Scientist: How does an antibody grip a site where greasy helical side chains lie among charged ones? The target is NAD(P)H-dependent oxidoreductase subunit E from Oscillospiraceae, or possibly one domain of it.

Target sequence: MKRLDVNVCVCTQCVMNGALEIAESVKSLQKLKNQLRFDTSVRVNATEKLCDGTCKDASPLVVVDGEPIEKATSDAVMAKIISKIAKG

Starting antibody Fv: VH: QVQLVESGPEMRKPGESLKISCKTSGYSFTSAGIAWVRQLPGKGLQWMGIIYPADSQTRYHPSVQGHVTMSTDSSLTTAYLQWSSLKASDTGIYYCARAKVFSPTISLIQSWGQGTLVTVSS VL: DIQLTQSPDSLAVSLGERATINCKSSQSLYHDLFKVHLLAWYQHKSGQPPKLLFFWGKDRFSGVSDRFSGSGSGTDFTLTIDNLQAEDVALYYCQHLVGLPHNFGQGTKLEIK

Co-folded model of the target and the binder:
């Protein structure tokens, strides 16, 4: 089974700008396994290693399968995941 | 590299049976659906249906329901489209296609076979 | 059933110019969980199988020229070809993926003027 990693920055600024809500949104795909038929396993990782603690205008930062999304929203991250699965 | 290789051209008379094949390679056969799409003379593309090799579920377009049968053989990584009684109006090109699946009702065709010409005439 | 109507049925465009093909669906193609529109575009050249160009309305498939772009939302979608080349002569189809059957539009024939 293919694997797709979603790395969510959880530095203070990103958390204040909604990073945990983004992480939870992506985790909801894992809960819906029986209703969905992906050929790809989506894994969510919370990490402080995505920026040096100074996300500035990039917050919240999420990296979907190596592609960064700055000023991320749950909708943008979900759409990117589904696009990556389709291409993969 | 994903490949779908269809069986060669067929000529038949109305009322005859026919089974055409679509041999797949380069991917896990049960990880995707196989859609069938046809093009009748002077017409556009028509989605005929999809079969999911993982559980053998099939879904047919209402216009071909009861007229064609889709099946697979996982040991041969091959999909089949079959008529028990051909009509002249079945003349056309028949494509098999690998469809990446997202749910039981959402799939995206990404790779196509070369097409099989089926000619049905008296 | 969701119906797709393409316009125009055919068009002729001069080399180097822009071609625009529209697709209108009988209902919204937006998916609330996936956050994308369930619409794909295909190119069908004579003597070849169809080729996927765009999916989710605006996402370019691998190997598709950046002269092509997909846009639109809800029920109205557009495929645009900039700097038209001779190799772009083909039939173009939209397809919805909301529910079964996955109907195609009737097709748009693109020719060089």

Colleague: It has to cover the hydrophobic surface while leaving the charges water or a partner. All structures and binding effects here are computed predictions, with no experimental measurements behind them. H: and L: mark the heavy and light chains, target residues have no prefix, and numbering is sequential along each chain.

Scientist: With that Fv as the template, what about S to H at position H:31, S to Y at H:103 and L to I at L:33?

Colleague: H:S31 grazes D39, H:S103 grazes Q35 and R37, and L:L33 rests against L32 and L36. The variant scores below the template. The tyrosine reaches L36, but the isoleucine only brushes L32 and M78, and the histidine stays marginal. Looser light-chain packing may contribute, though no substitution is isolated.

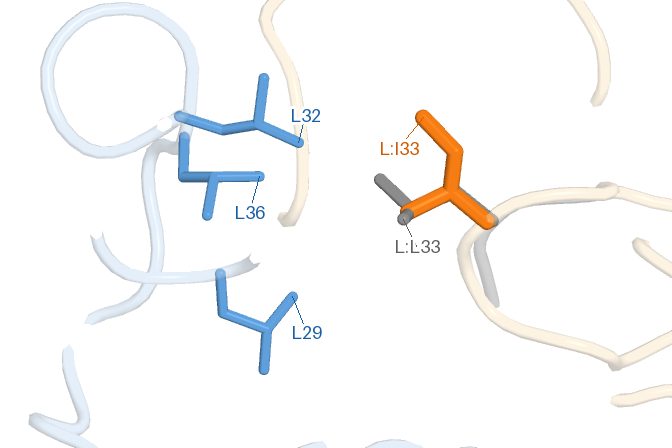
L to I at L:33 near L29, L32 and L36, with the old side chain gray, the new orange and target residues blue. Dashes in these pictures mark polar contacts in a single prediction; the description keeps to bonds found in a majority of the models.

Scientist: And F to L at position H:102?

Colleague: H:F102 contacts F38, I82, I85 and A86, and its backbone hydrogen-bonds to that of R37. Computed binding is about unchanged, so the template stays. Leucine retains only the backbone bond and F38, which may be enough.

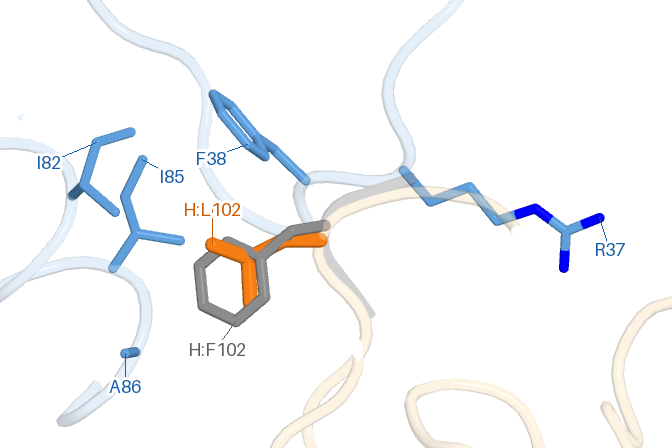
F to L at H:102, with R37, F38, I82, I85 and A86.

Scientist: What does D to I at position L:59 do?

Colleague: L:D59 hydrogen-bonds to S83. The variant ranks about level and is set aside. Isoleucine merely skims S83 and K87, suggesting that the bond adds little.

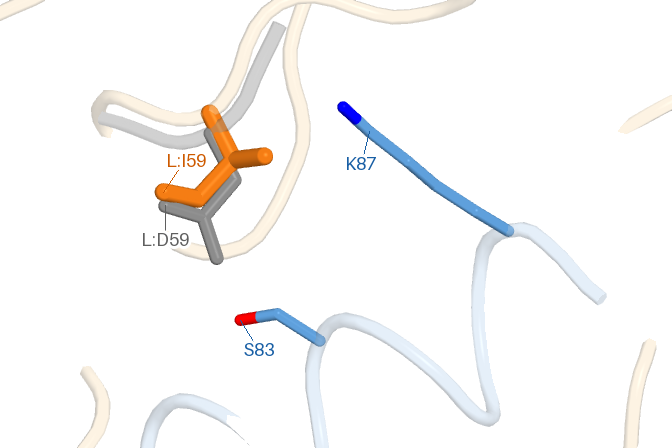
D to I at L:59, with S83 and K87.

Scientist: What about F to W at position L:61?

Colleague: L:F61 has no lasting contact with the target. Computed binding goes up, and this variant becomes the template. Tryptophan lies against K87, probably because its larger ring can reach the lysine's hydrocarbon stem.

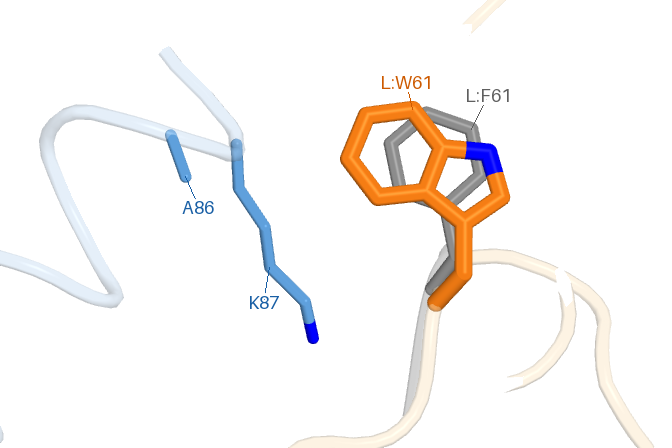
F to W at L:61, with A86 and K87.

Scientist: Suppose we combine F to Y at position H:102, F to V at L:34 and F to W at L:55?

Colleague: H:F102 now touches R37, F38, I85 and A86. L:F34 covers L36, F38 and I82, while framework residue L:F55 covers S83, A86 and K87. The combination ranks far lower. It has no reliable bound structure, so contacts cannot show which change is responsible.

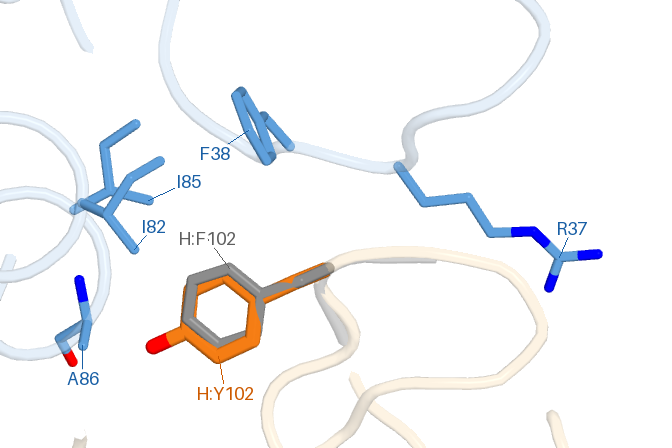
F to Y at H:102, overlaid on the template's pose with R37, F38, I82, I85 and A86.

Scientist: And L to Y at position H:108?

Colleague: This CDR-H3 leucine only just reaches A86. The substitution is expected to hurt greatly, and the binding geometry becomes uncertain. So slight a contact cannot explain that, but perhaps tyrosine disturbs the loop's shape.

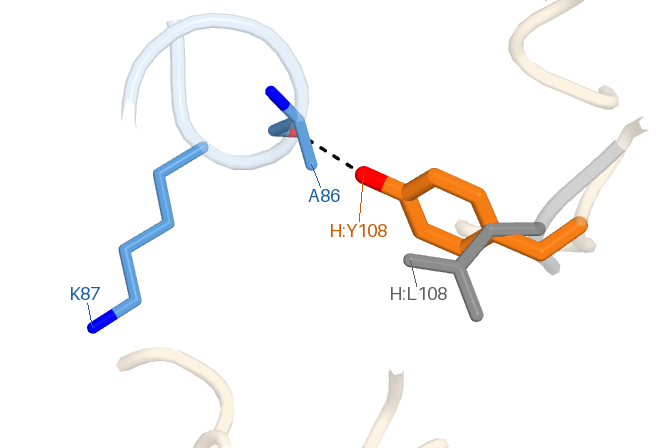
L to Y at H:108, with A86 and K87.

Scientist: How does F to W at position H:102 fare?

Colleague: The phenylalanine holds R37's backbone and sits against F38, I85 and A86. Computed binding goes down sharply. Tryptophan keeps those contacts and adds I82, while L:W56 loses A86. The contacts hardly explain the drop, although the bigger ring may crowd a space that accommodates leucine or phenylalanine.

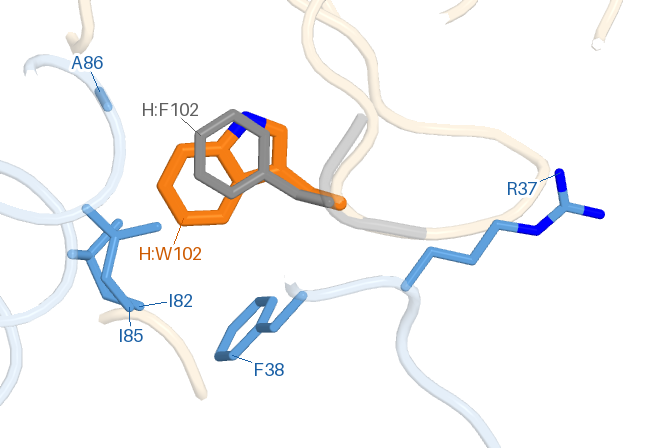
F to W at H:102, with R37, F38, I82, I85 and A86.

Scientist: What if F to W at position H:102 comes with S to E at H:103 and D to H at L:59?

Colleague: Besides that phenylalanine's contacts, this involves the serine near Q35 and R37 and the aspartate's bond to S83. The variant scores far below the template and cannot be placed reliably. The tryptophan could suffice to explain it, given its result alone.

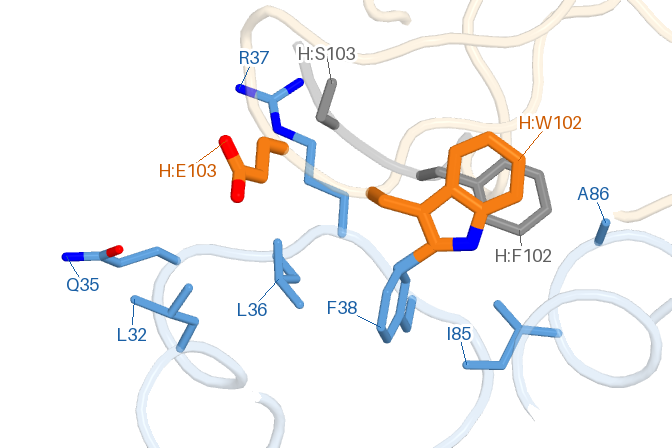
F to W at H:102 and S to E at H:103, with target residues including Q35, R37 and F38.

Scientist: What about K to I at position H:100, K to W at L:35 and R to A at L:60?

Colleague: H:K100 sits near K2, pairs with D39, touches A86 and hydrogen-bonds to the backbones of I85 and G88. L:K35 pairs with D75 and touches M78, and L:R60's backbone bonds to K87. The variant ranks much lower, with no dependable pose. Removing the lysines' salt bridges is a plausible cause, but the effects are inseparable.

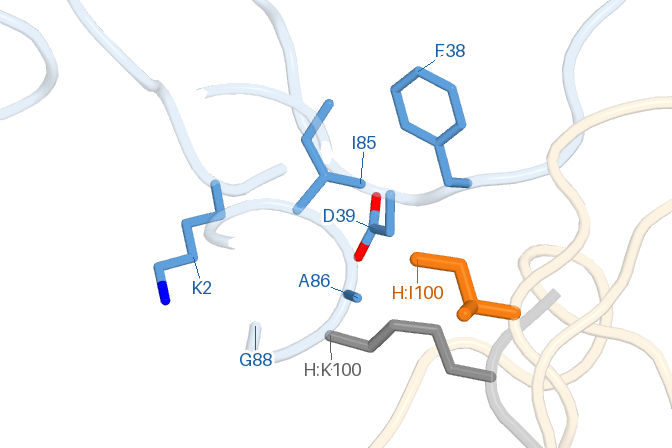
K to I at H:100, with K2, F38, D39, I85, A86 and G88.

Scientist: And D to E at position L:59?

Colleague: The aspartate's partner is S83. Computed binding holds roughly steady, and aspartate stays. Glutamate leans on S83 without the hydrogen bond, again suggesting a tolerant position.

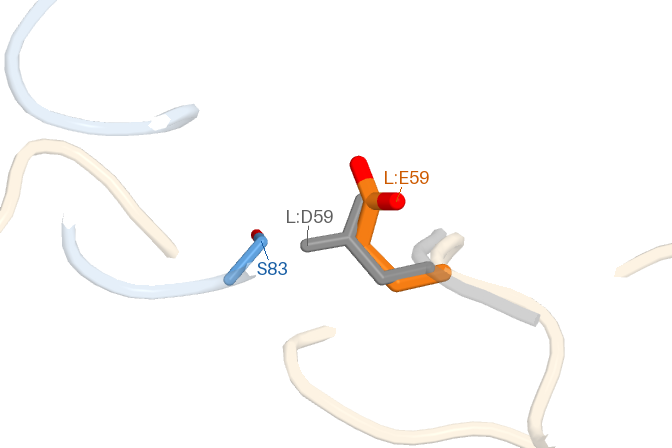
D to E at L:59, with S83.

Scientist: How about Y to H at position H:52, P to D at H:104 and L to N at L:100?

Colleague: H:Y52 brushes R37, H:P104 rests on it, and L:L100 has no steady partner. The variant scores about the same and is not retained. Histidine now contacts R37 and aspartate forms a salt bridge with it, while asparagine stays unengaged. The cost of stripping water from the charges may cancel their attraction.

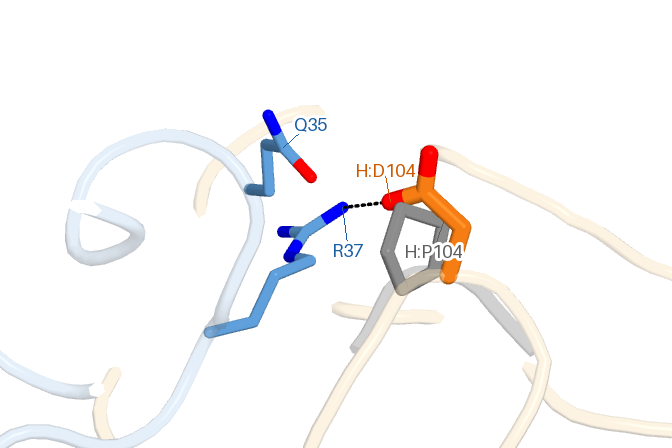
P to D at H:104, with Q35 and R37.

Scientist: What follows from R to M at position L:60?

Colleague: L:R60 bonds to K87 through its backbone. The substitution is expected to make little difference, and the template stands. Methionine keeps that bond, which presumably needs no particular side chain.

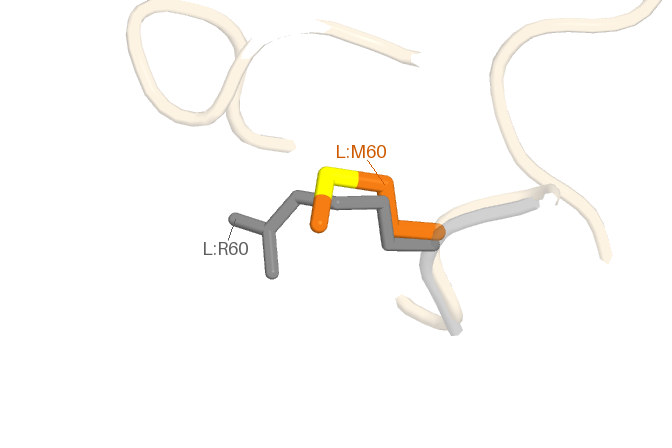
R to M at L:60, with no target residue near enough to draw.

Scientist: And S to R at position H:103?

Colleague: The serine lightly touches Q35 and R37. Computed binding goes down steeply. Arginine gains contact with L36, which does not explain the loss; positive charge near R37 may be the trouble.

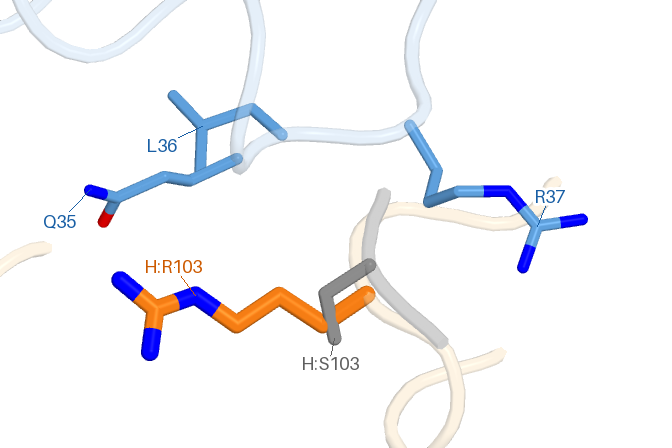
S to R at H:103, with Q35, L36 and R37.

Scientist: What about A to R at position H:54, S to M at H:103 and L to D at L:33?

Colleague: H:A54 has no stable contact, H:S103 skims Q35 and R37, and L:L33 here touches L29, L32 and L36. This variant ranks higher, and all three substitutions enter the template. Methionine lies along Q35 and L36, aspartate keeps only L32, and arginine approaches the like-charged R37. H:K100 moves away from K2 and loses its bonds to D39 and G88. Uncharged packing by methionine might outweigh the losses, but no single substitution can take the credit.

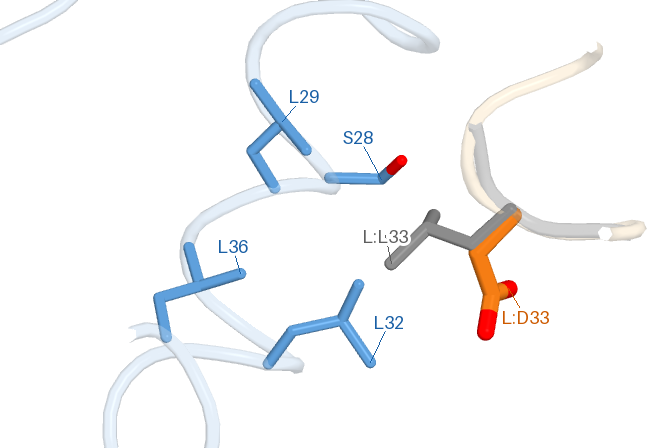
L to D at L:33, with S28, L29, L32 and L36.

Scientist: How does F to A at position L:34 fare?

Colleague: This CDR-L1 ring now spans L36 and I82. Alanine scores far below it and yields no trustworthy pose. A methyl group probably cannot bridge those hydrophobic side chains.

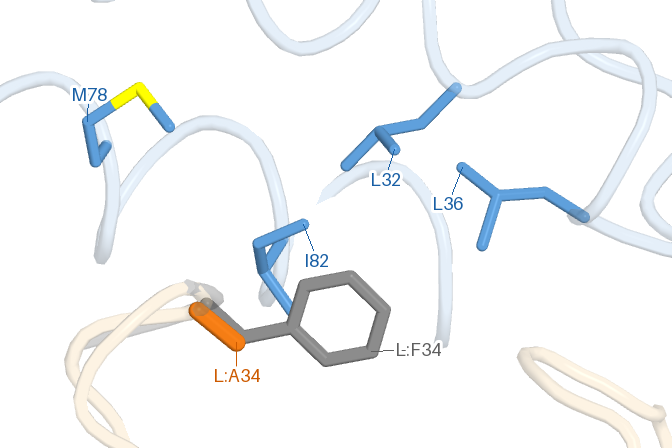
F to A at L:34, with L32, L36, M78 and I82.

Scientist: And H to N at position L:37?

Colleague: L:H37 makes no persistent target contact. The ranking hardly moves, so histidine remains. Asparagine is equally unengaged, which probably explains the indifference.

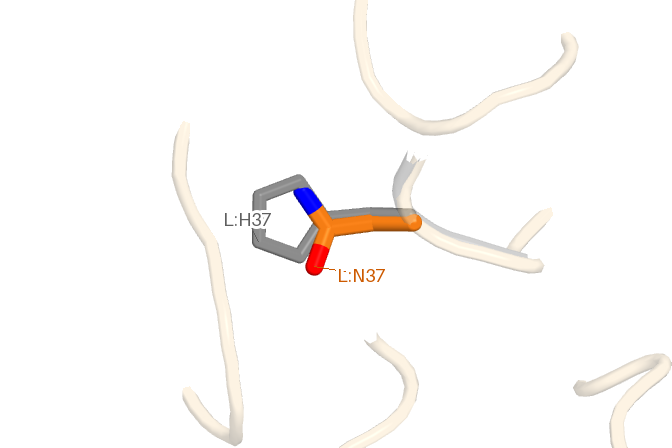
H to N at L:37, with no target residue near enough to draw.

Scientist: What does V to P at position H:101 do?

Colleague: H:V101 rests against R37. The substitution is expected to help and joins the template. Proline keeps that contact, while H:K100 regains its bond to G88 and its proximity to K2, and H:M103 loses L36. Proline's restricted backbone may hold CDR-H3 in a suitable shape.

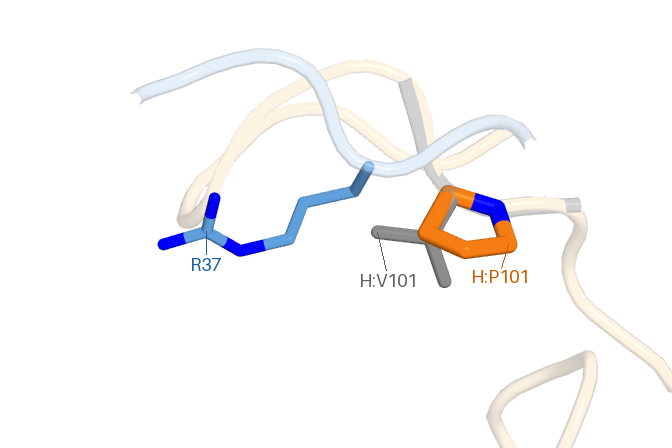
V to P at H:101, with R37.

Scientist: And F to N at position H:102?

Colleague: The ring contacts F38, I82, I85 and A86, beside the backbone bond to R37. The variant ranks far lower, without a credible bound arrangement. Asparagine is close in size to the tolerated leucine, so polarity is the likely problem.

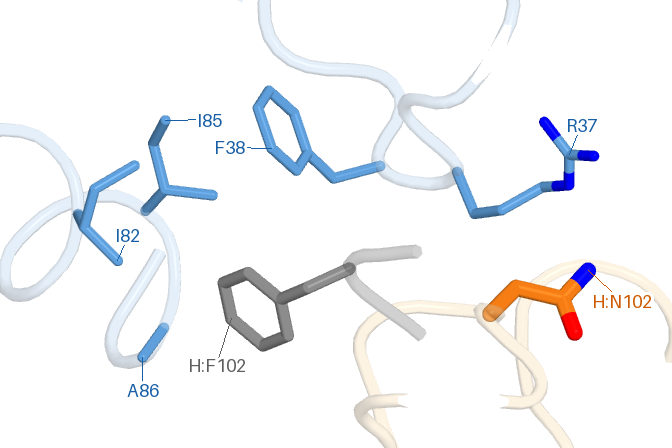
F to N at H:102, overlaid on the template's pose with R37, F38, I82, I85 and A86.

Scientist: Which design comes out best overall?

Colleague: The template carrying H:R54, H:P101, H:M103, L:D33 and L:W61. Its predicted binding ranks far above the start, and its interface is modelled with confidence.

Final sequences: VH: QVQLVESGPEMRKPGESLKISCKTSGYSFTSAGIAWVRQLPGKGLQWMGIIYPRDSQTRYHPSVQGHVTMSTDSSLTTAYLQWSSLKASDTGIYYCARAKPFMPTISLIQSWGQGTLVTVSS VL: DIQLTQSPDSLAVSLGERATINCKSSQSLYHDDFKVHLLAWYQHKSGQPPKLLFFWGKDRWSGVSDRFSGSGSGTDFTLTIDNLQAEDVALYYCQHLVGLPHNFGQGTKLEIK

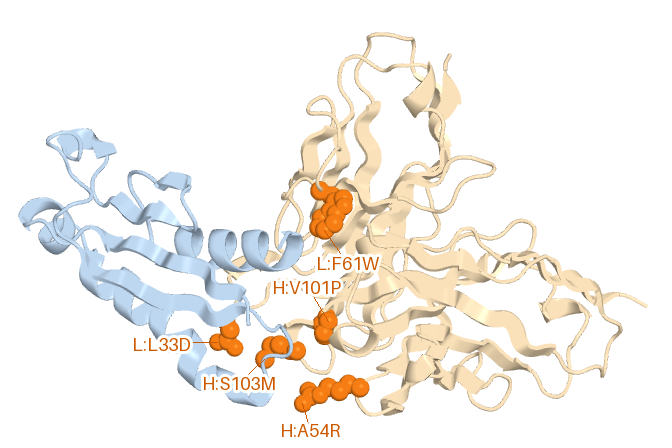
The final complex, with the target pale blue, the binder pale orange and side chains that differ from the start as orange spheres.

Scientist: So what does this target want from a binder?

Colleague: The predictions favor well-fitted hydrophobic side chains over L36, F38, I82 and I85: phenylalanine at L:34, and phenylalanine or leucine at H:102. Aromatic L:F55 and L:W56 cover the helix around S83 and A86, and tryptophan at L:61 adds cover on K87. Proline is favored at H:101, while the evidence for H:M103, H:R54 and L:D33 applies only to the set. Lysines at H:100 and L:35 seem worth keeping for the target's terminal backbone and D75, though neither is changed alone.

The predictions argue against tryptophan or asparagine at H:102, arginine at H:103, tyrosine at H:108 and alanine at L:34. Positions L:37, L:59 and L:60 look tolerant, and an added contact or salt bridge does not by itself guarantee better computed binding.